# Mutating a minibinder against the PRDM7 SET domain

The binder covers a surface of strands and loops, bordered by a short helical stretch, on the SET domain of human histone-lysine N-methyltransferase PRDM7. It is a 94-residue minibinder that meets this surface with its third and fourth helices and a long C-terminal loop. All structures and binding effects described here are computed, and none is measured at the bench.

Target sequence: PGLRIGPSGIPQAGLGVWNEASDLPLGLHFGPYEGRITEDEEAANSGYSWLITKGRNCYEYVDGKDKSSANWMRYVNCARDDEEQNLVAFQYHRQIFYRTCRVIRPGCELLVWSG

Starting binder sequence: GKTRIQRLLEEFGKTDEKAAIAEAYRNATTQAEKFAVLEALYRAIMRFARENGVRPSKELNKEVLGAFVFFLIEMGDDPEYVWLPLLPIPKPDQ

Here is the predicted structure of the unmutated complex.
Amino acid sequence: PGLRIGPSGIPQAGLGVWNEASDLPLGLHFGPYEGRITEDEEAANSGYSWLITKGRNCYEYVDGKDKSSANWMRYVNCARDDEEQNLVAFQYHRQIFYRTCRVIRPGCELLVWSG
Amino acid sequence: GKTRIQRLLEEFGKTDEKAAIAEAYRNATTQAEKFAVLEALYRAIMRFARENGVRPSKELNKEVLGAFVFFLIEMGDDPEYVWLPLLPIPKPDQ
């Protein structure tokens, strides 16, 4: 509701996610990011994966490459710089979430980065 | 033996900057405050790595995530129930 998948404002990035209805407040959370859970290092190259820490030196990926196992968050593009970034990715309880790091007005594309 | 990155993180662990970050963590009470301290820890490690000729890599990112887990346990927190910063996976069109 209020979010729309459509062509990204980033050149050659394909689809992106846009906020269309109302301001999204600071500190709003989205998630979890859905995808196939794998330890296969090839997942790091898919462009749709996040690395999850399971404990001391134990890792896996959540990979949203396959649309059938993913949710809408797979379409959120990576910000190119801090000025356009409006979401921060984080891990909680072995899952990946995004939270807003500023108010996102209608007409703005959701763009994520962790740091 | 230990890898270059493991030695780097051990040397970072001895610095005054790490000690200051640990104190800041002890004073943090909210998830947002703790997340900010972990971000500061990440930046300090990456700066230290650069000063010691260690470039960013998937291997460094994995070791830093491990360092976060170890650090949180040292601080008495459960890593499953703290917001952990993520280290980026570069996209090809970035």

Each mutant is made from, and compared with, the template, meaning the best binder so far.

## The C-terminal loop and helix 4

Binding to the target under p.Glu80Trp, p.Tyr81Lys, p.Val82Ile and p.Asp93Ser is predicted to be severely impaired. In the template, binder Glu80 forms a salt bridge with target Arg94, and binder Tyr81 lies against target Tyr92 and His93. The mutant cannot be placed reliably, and no single mutation can be blamed.

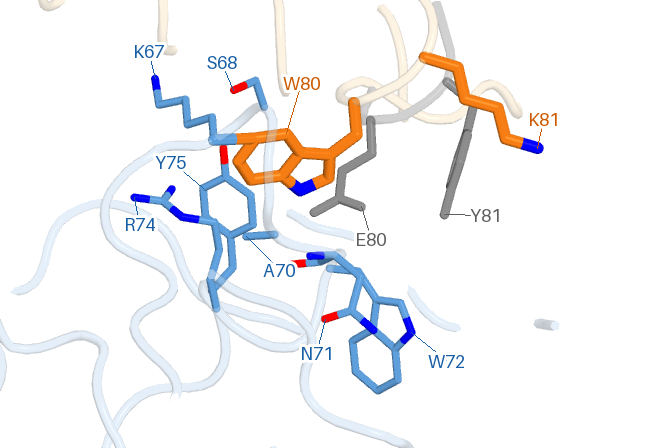
Mutations p.Glu80Trp and p.Tyr81Lys, with the old binder overlaid on the new pose, old side chains gray, new ones orange, and target residues including Trp72, Arg74 and Tyr75 blue. Dashes in these pictures mark polar contacts in a single prediction; the discussion ignores those that don't recur across predictions.

It is through p.Phe70Asp that the binder is next modified, and its predicted affinity rises. Phe70, on helix 4, has no lasting partner, whereas aspartate forms a salt bridge with target Arg56, the likely source of the gain. This mutant becomes the template.

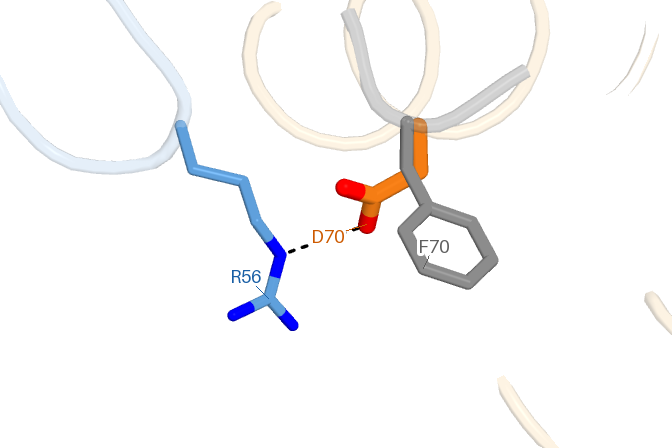
Mutation p.Phe70Asp beside target Arg56.

## The target strand from Val88 to Tyr92

For p.Leu84Ile, the model expects binding to fall. This loop position keeps its backbone hydrogen bond with target Gln91 but no longer rests against that residue. Isoleucine branches closer to the backbone, which may fit poorly alongside the strand.

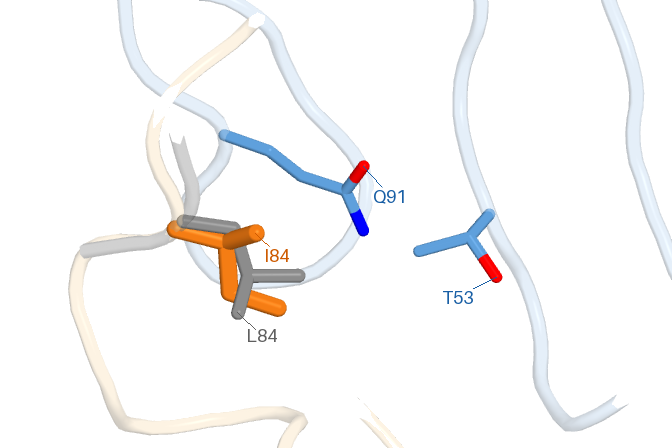
Mutation p.Leu84Ile with target Thr53 and Gln91.

In the model, p.Trp83Thr strongly disfavors complex formation. Binder Trp83 spans target His29, Phe90, Tyr92 and Arg99, while threonine reaches only Phe90 and Tyr92. The broad indole ring presumably covers this largely aromatic patch as a small side chain cannot.

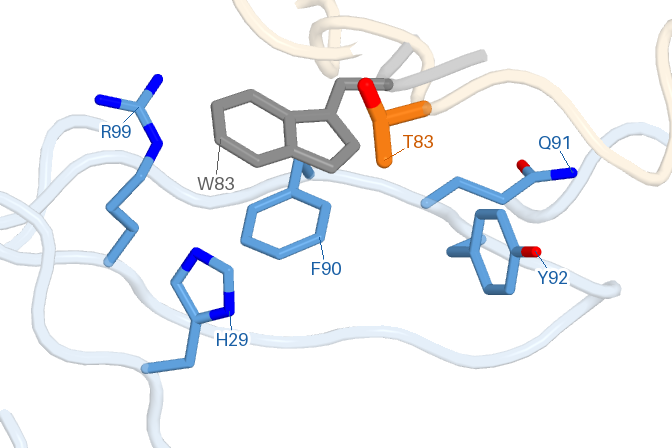
Mutation p.Trp83Thr among target His29, Phe90, Tyr92 and Arg99.

For the p.Phe35Asp variant, the computed affinity declines. On helix 3, Phe35 lies against target Val88 and Phe90. Aspartate trades these contacts for a salt bridge with target Arg99, which loses its contact with binder Trp83. The charge pair appears a poor substitute for nonpolar packing.

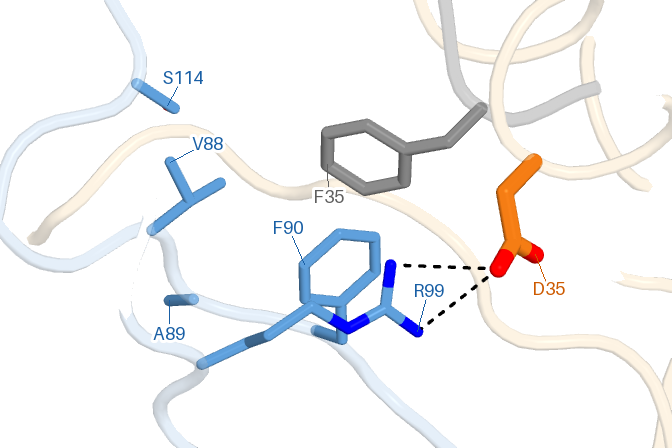
Mutation p.Phe35Asp near target Val88, Phe90 and Arg99.

## The binder loop and the target loops at Arg56 and His93

Under p.Tyr81Asp, p.Leu84Ile, p.Leu87Met and p.Ile89Leu, predicted binding is probably impaired. Binder Asp81 hydrogen-bonds to target His93 but lacks the tyrosine's packing, and binder Ile84 again loses packing against target Gln91. Met87 makes a backbone hydrogen bond to target Ser114, while binder position 89 moves from target Ser49 and Trp50 to Ala44 and Tyr61. These effects cannot be separated here.

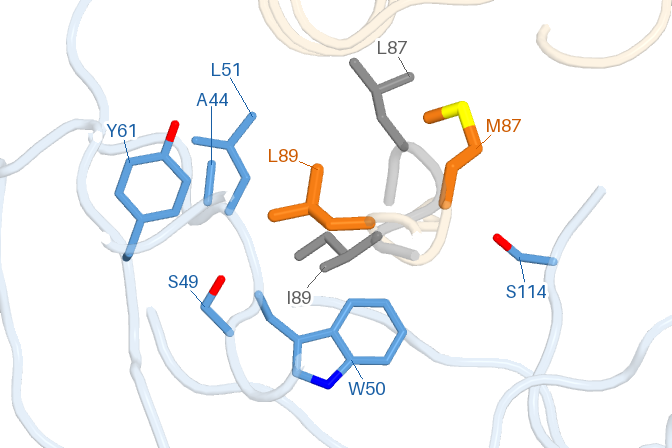
Mutations p.Ile89Leu and p.Leu87Met with target Ala44, Ser49, Trp50, Tyr61 and Ser114.

With the binder modified through p.Val69Thr, its modelled affinity holds steady. Val69, on helix 4, touches target Gly55 and Arg56, and threonine keeps the Arg56 contact. Their similar shapes may explain the tolerance. The template keeps valine.

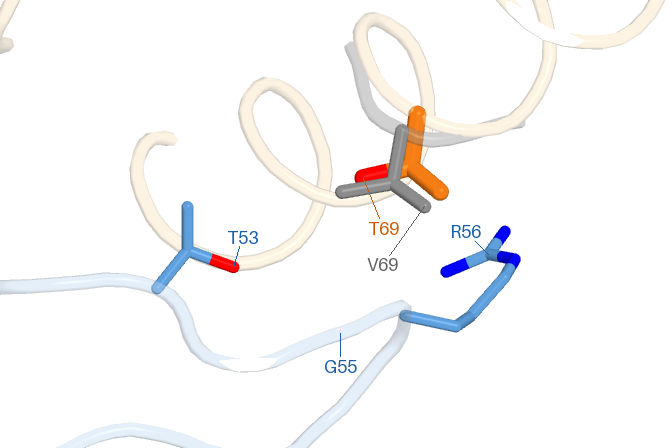
Mutation p.Val69Thr beside target Thr53, Gly55 and Arg56.

For p.Val82Ser, the model expects binding to hold. Either side chain only grazes target Gln91 and Tyr92, so this loop position seems to contribute little directly, although the binder settles somewhat differently. Valine stays.

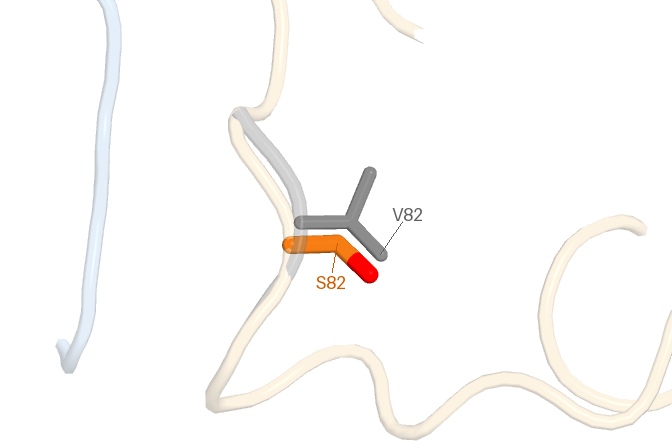
Mutation p.Val82Ser, with no target residue near enough to draw.

Mutation p.Tyr81Val is predicted to disfavor complex formation. The binder's tyrosine lies against both target Tyr92 and His93, but valine reaches only His93. It is probably too short to replace the ring where the target strand runs into a loop.

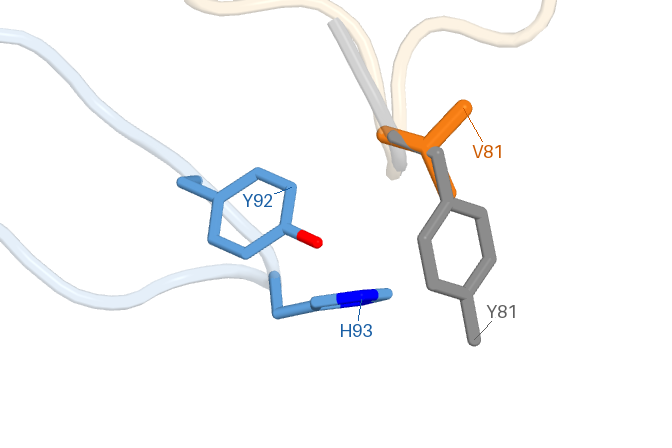
Mutation p.Tyr81Val with target Tyr92 and His93.

For the variant carrying p.Lys58His, p.Leu65Trp, p.Val69Trp and p.Trp83Leu, the computed affinity declines sharply. On helix 4, His58 hydrogen-bonds to target Tyr61, Trp65 exchanges target Leu51 and Tyr59 for Thr53 and Gln91, and Trp69 spreads from target Thr53 to Arg56. Binder Leu83 loses target His29 and Arg99, just as threonine does. That parallel makes the missing Trp83 a suspect, though the helix mutations may also contribute.

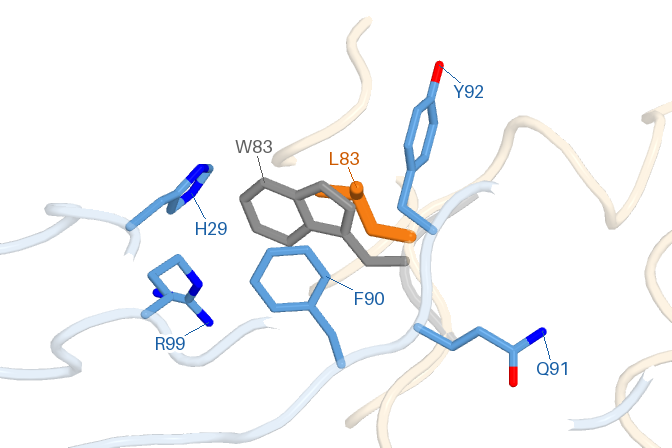
Mutation p.Trp83Leu among target His29, Phe90, Tyr92 and Arg99.

Binding under p.Asp70Glu is predicted to be impaired. Glutamate still touches target Arg56 but does not form the aspartate's salt bridge. The charge is unchanged, so the extra methylene probably puts the carboxylate out of position. The template still differs from the start only by p.Phe70Asp.

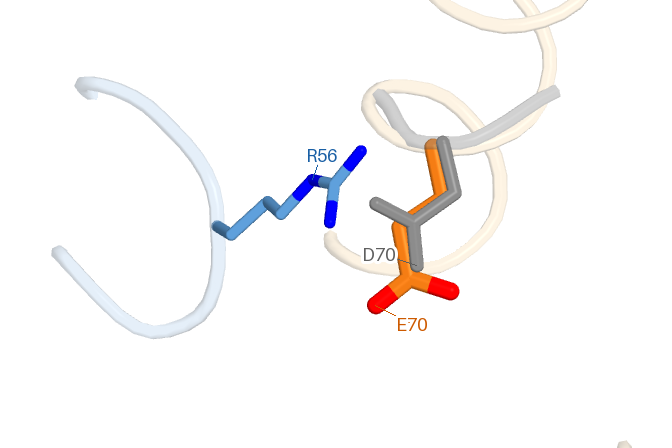
Mutation p.Asp70Glu beside target Arg56.

## Around target Glu41 and Leu51

It is through p.Lys62Leu that helix 4 is modified, and the predicted affinity rises slightly. Leucine keeps the packing and backbone hydrogen bond with target Tyr59, but gives up the lysine's contact with target Leu51 and its salt bridge with target Glu41. Binder Lys58 now pairs with Glu41, which may offset the loss. This mutant becomes the template.

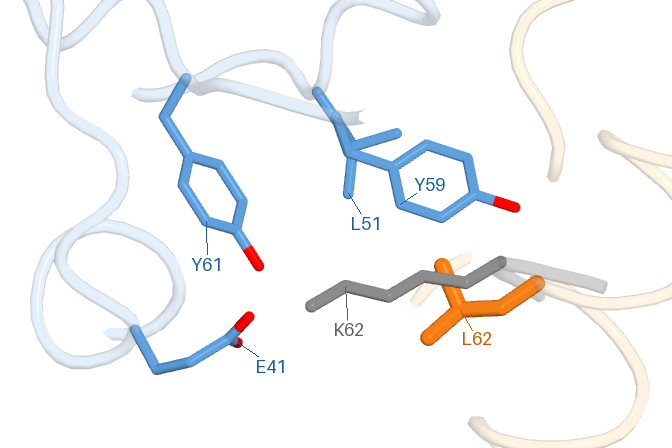
Mutation p.Lys62Leu with target Glu41, Leu51, Tyr59 and Tyr61.

For p.Leu87Met, the model expects binding to fall. In the binder loop, Leu87 only brushes target Ser114, whereas methionine settles against target Leu51. Further contacts appear elsewhere, so the contacts do not explain the decline.

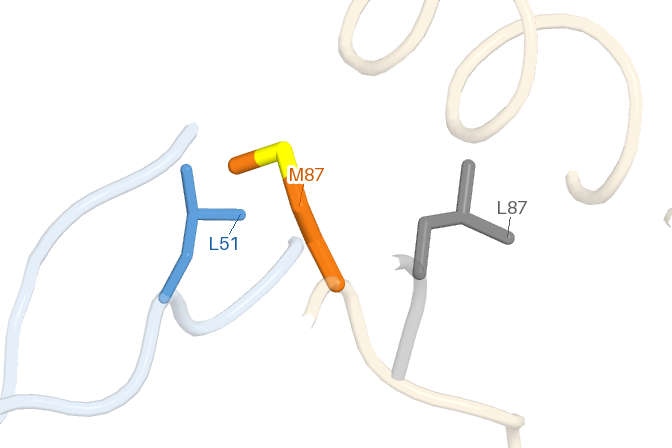
Mutation p.Leu87Met beside target Leu51.

In the model, p.Lys58Val probably disfavors complex formation. Valine cannot keep the salt bridge with target Glu41 and finds no stable partner, and the binder shifts on the target. Either the lost charge pair or the shift could be responsible in this template.

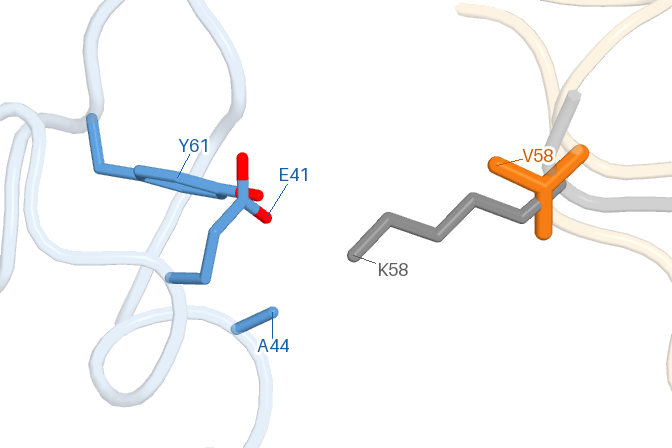
Mutation p.Lys58Val near target Glu41, Ala44 and Tyr61.

## Helices 3 and 4 and the C-terminal loop

For the variant carrying p.Glu39Val, p.Gly66Asn, p.Leu84Ile and p.Ile89Leu, the predicted affinity improves greatly. On helix 4, Gly66 hardly reaches target Arg56, whereas asparagine lies against Arg56 and Asn57 and hydrogen-bonds to the latter's backbone and side chain. In the binder loop, Ile89 touches only target Leu51, while leucine adds target Ala44, Ser49 and Tyr61. On helix 3, Val39 skims target Val88 and Trp113, where glutamate has no regular contact. Binder Ile84 keeps only its backbone bond with target Gln91.

The binder also repositions, bringing its Tyr42 against target Trp113 and its Arg43 into a salt bridge with target Asp82. No one mutation can take the credit, and p.Leu84Ile is unfavorable alone in an earlier template. All four pass into the new template.

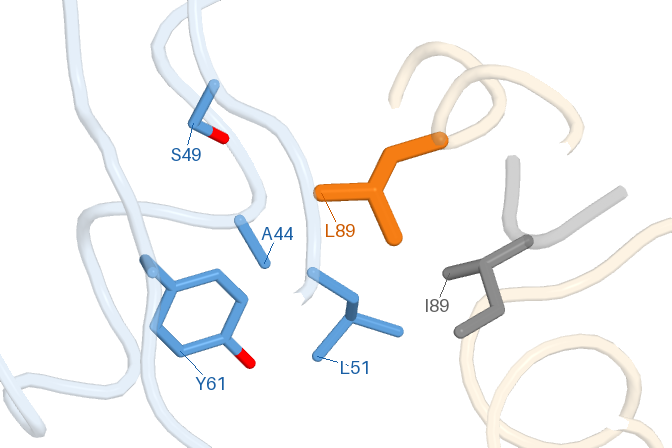
Mutation p.Ile89Leu among target Ala44, Ser49, Leu51 and Tyr61.

## From target Glu41 to Asn57

Binding under p.Lys58Ala is predicted to be preserved. Alanine loses the salt bridge with target Glu41 and makes no lasting contact of its own, suggesting that this template can do without the pair. Lysine is retained.

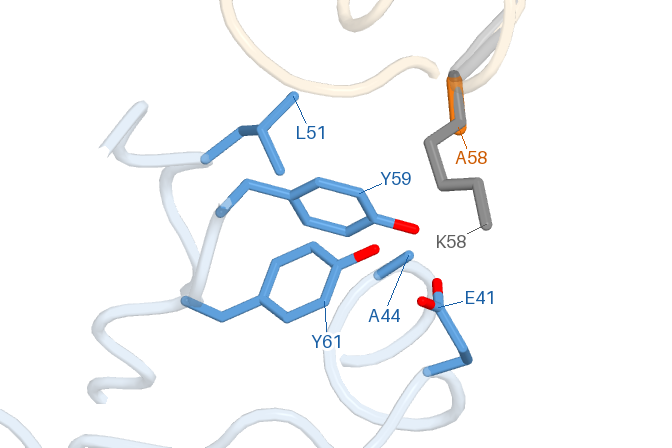
Mutation p.Lys58Ala near target Glu41, Ala44 and Tyr61.

When the binder is modified through p.Lys58Val, p.Leu62Lys, p.Tyr81Asp and p.Leu87Met, its computed affinity holds steady. The salt bridge with target Glu41 passes from binder position 58 to Lys62, which also keeps the contacts with target Leu51 and Tyr59. Binder Asp81 trades ring packing for a hydrogen bond to target His93, and Met87 largely loses the leucine's contacts along target Trp113 to Gly115. New contacts from binder Asn61 and Leu65 may compensate. The template is unchanged.

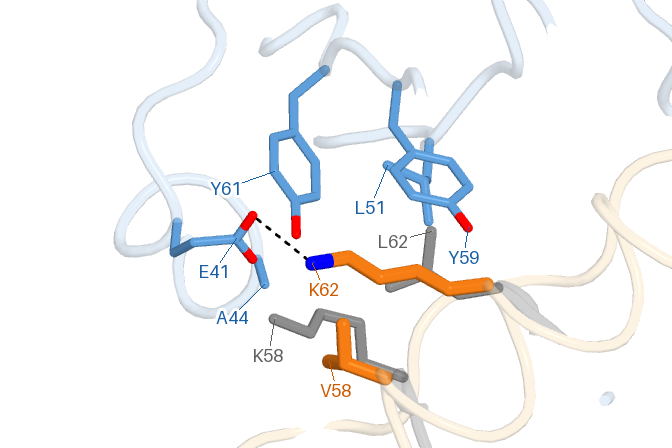
Mutations p.Leu62Lys and p.Lys58Val with target Glu41, Ala44, Leu51, Tyr59 and Tyr61.

For p.Lys58Val alone in this template, the model expects binding to hold. The bridge to target Glu41 disappears again, but valine now rests against target Ala44. Its probable cost in the earlier template thus seems to depend on the surrounding interface. The mutation is not carried forward.

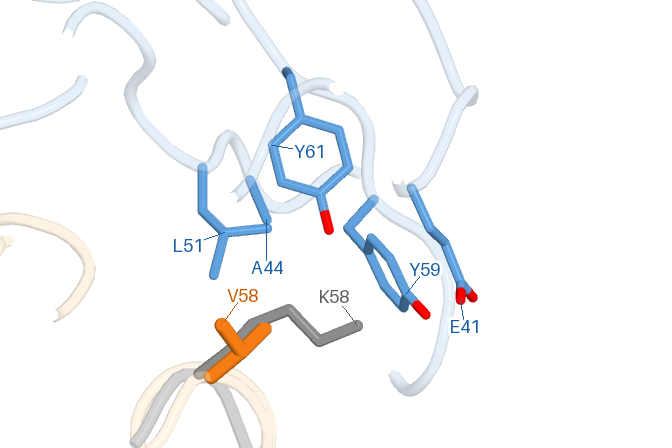
Mutation p.Lys58Val near target Glu41, Ala44 and Leu51.

Mutation p.Asp70Tyr is expected to leave complex formation about unaffected. Tyrosine stays against target Arg56 and replaces the salt bridge with a hydrogen bond to target Asn57. A polar bond to this loop may be what matters, since aspartate and tyrosine make one while phenylalanine and glutamate do not. The template keeps aspartate.

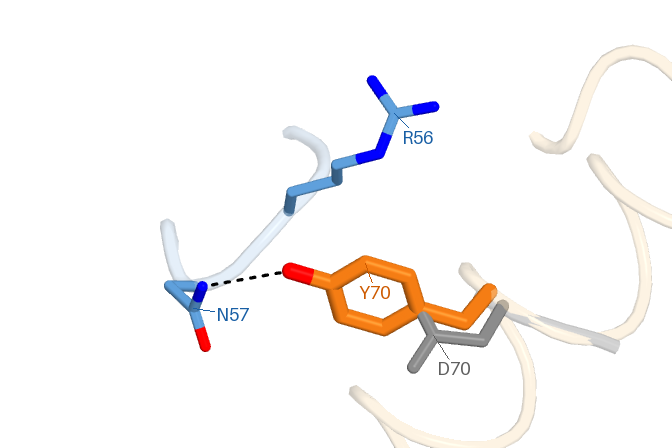
Mutation p.Asp70Tyr beside target Arg56 and Asn57.

## The whole interface

The best design overall carries p.Glu39Val, p.Lys62Leu, p.Gly66Asn, p.Phe70Asp, p.Leu84Ile and p.Ile89Leu. It is predicted to bind far better than the start, and its interface is modelled with confidence.

Final binder sequence: GKTRIQRLLEEFGKTDEKAAIAEAYRNATTQAEKFAVLVALYRAIMRFARENGVRPSKELNLEVLNAFVDFLIEMGDDPEYVWIPLLPLPKPDQ

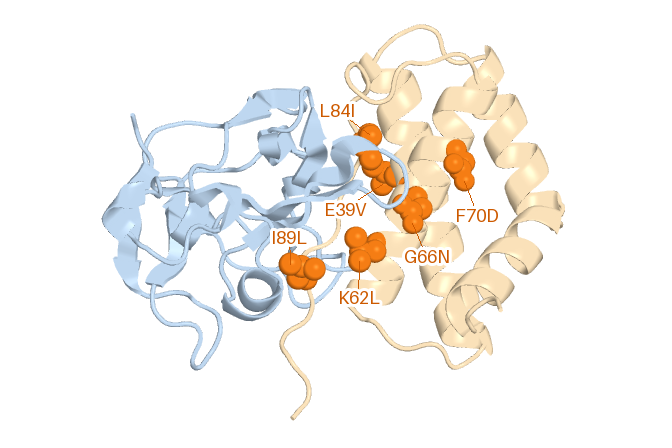
The final complex, with the target pale blue, the binder pale orange and side chains that differ from the start as orange spheres.

Along the target strand from Val88 to Tyr92, the predictions favor aromatic binder side chains: Phe35 over target Val88 and Phe90, Tyr81 against target Tyr92 and His93, and above all Trp83 across target His29, Phe90, Tyr92 and Arg99. The backbone at binder positions 80, 84 and 86 hydrogen-bonds to target His93, Gln91 and Ala89, respectively.

At the target's Arg56 and Asn57 loop, they favor a well-placed polar group, aspartate or tyrosine, at binder position 70. The best design also sets its Asn66 against this loop and its Leu62, Leu65 and Leu89 around target Leu51, although the support for Asn66 and Leu89 comes only from a combined mutant. Binder position 69 tolerates threonine, position 82 tolerates serine, and in the best design position 58 tolerates alanine or valine.

The predictions argue against shrinking the binder's aromatic side chains at 35, 81 and 83, trading the nonpolar packing at 35 for a charge pair, or lengthening Asp70 to glutamate. They also caution against treating similar side chains as interchangeable, since p.Leu84Ile and p.Leu87Met each lower predicted binding when made alone.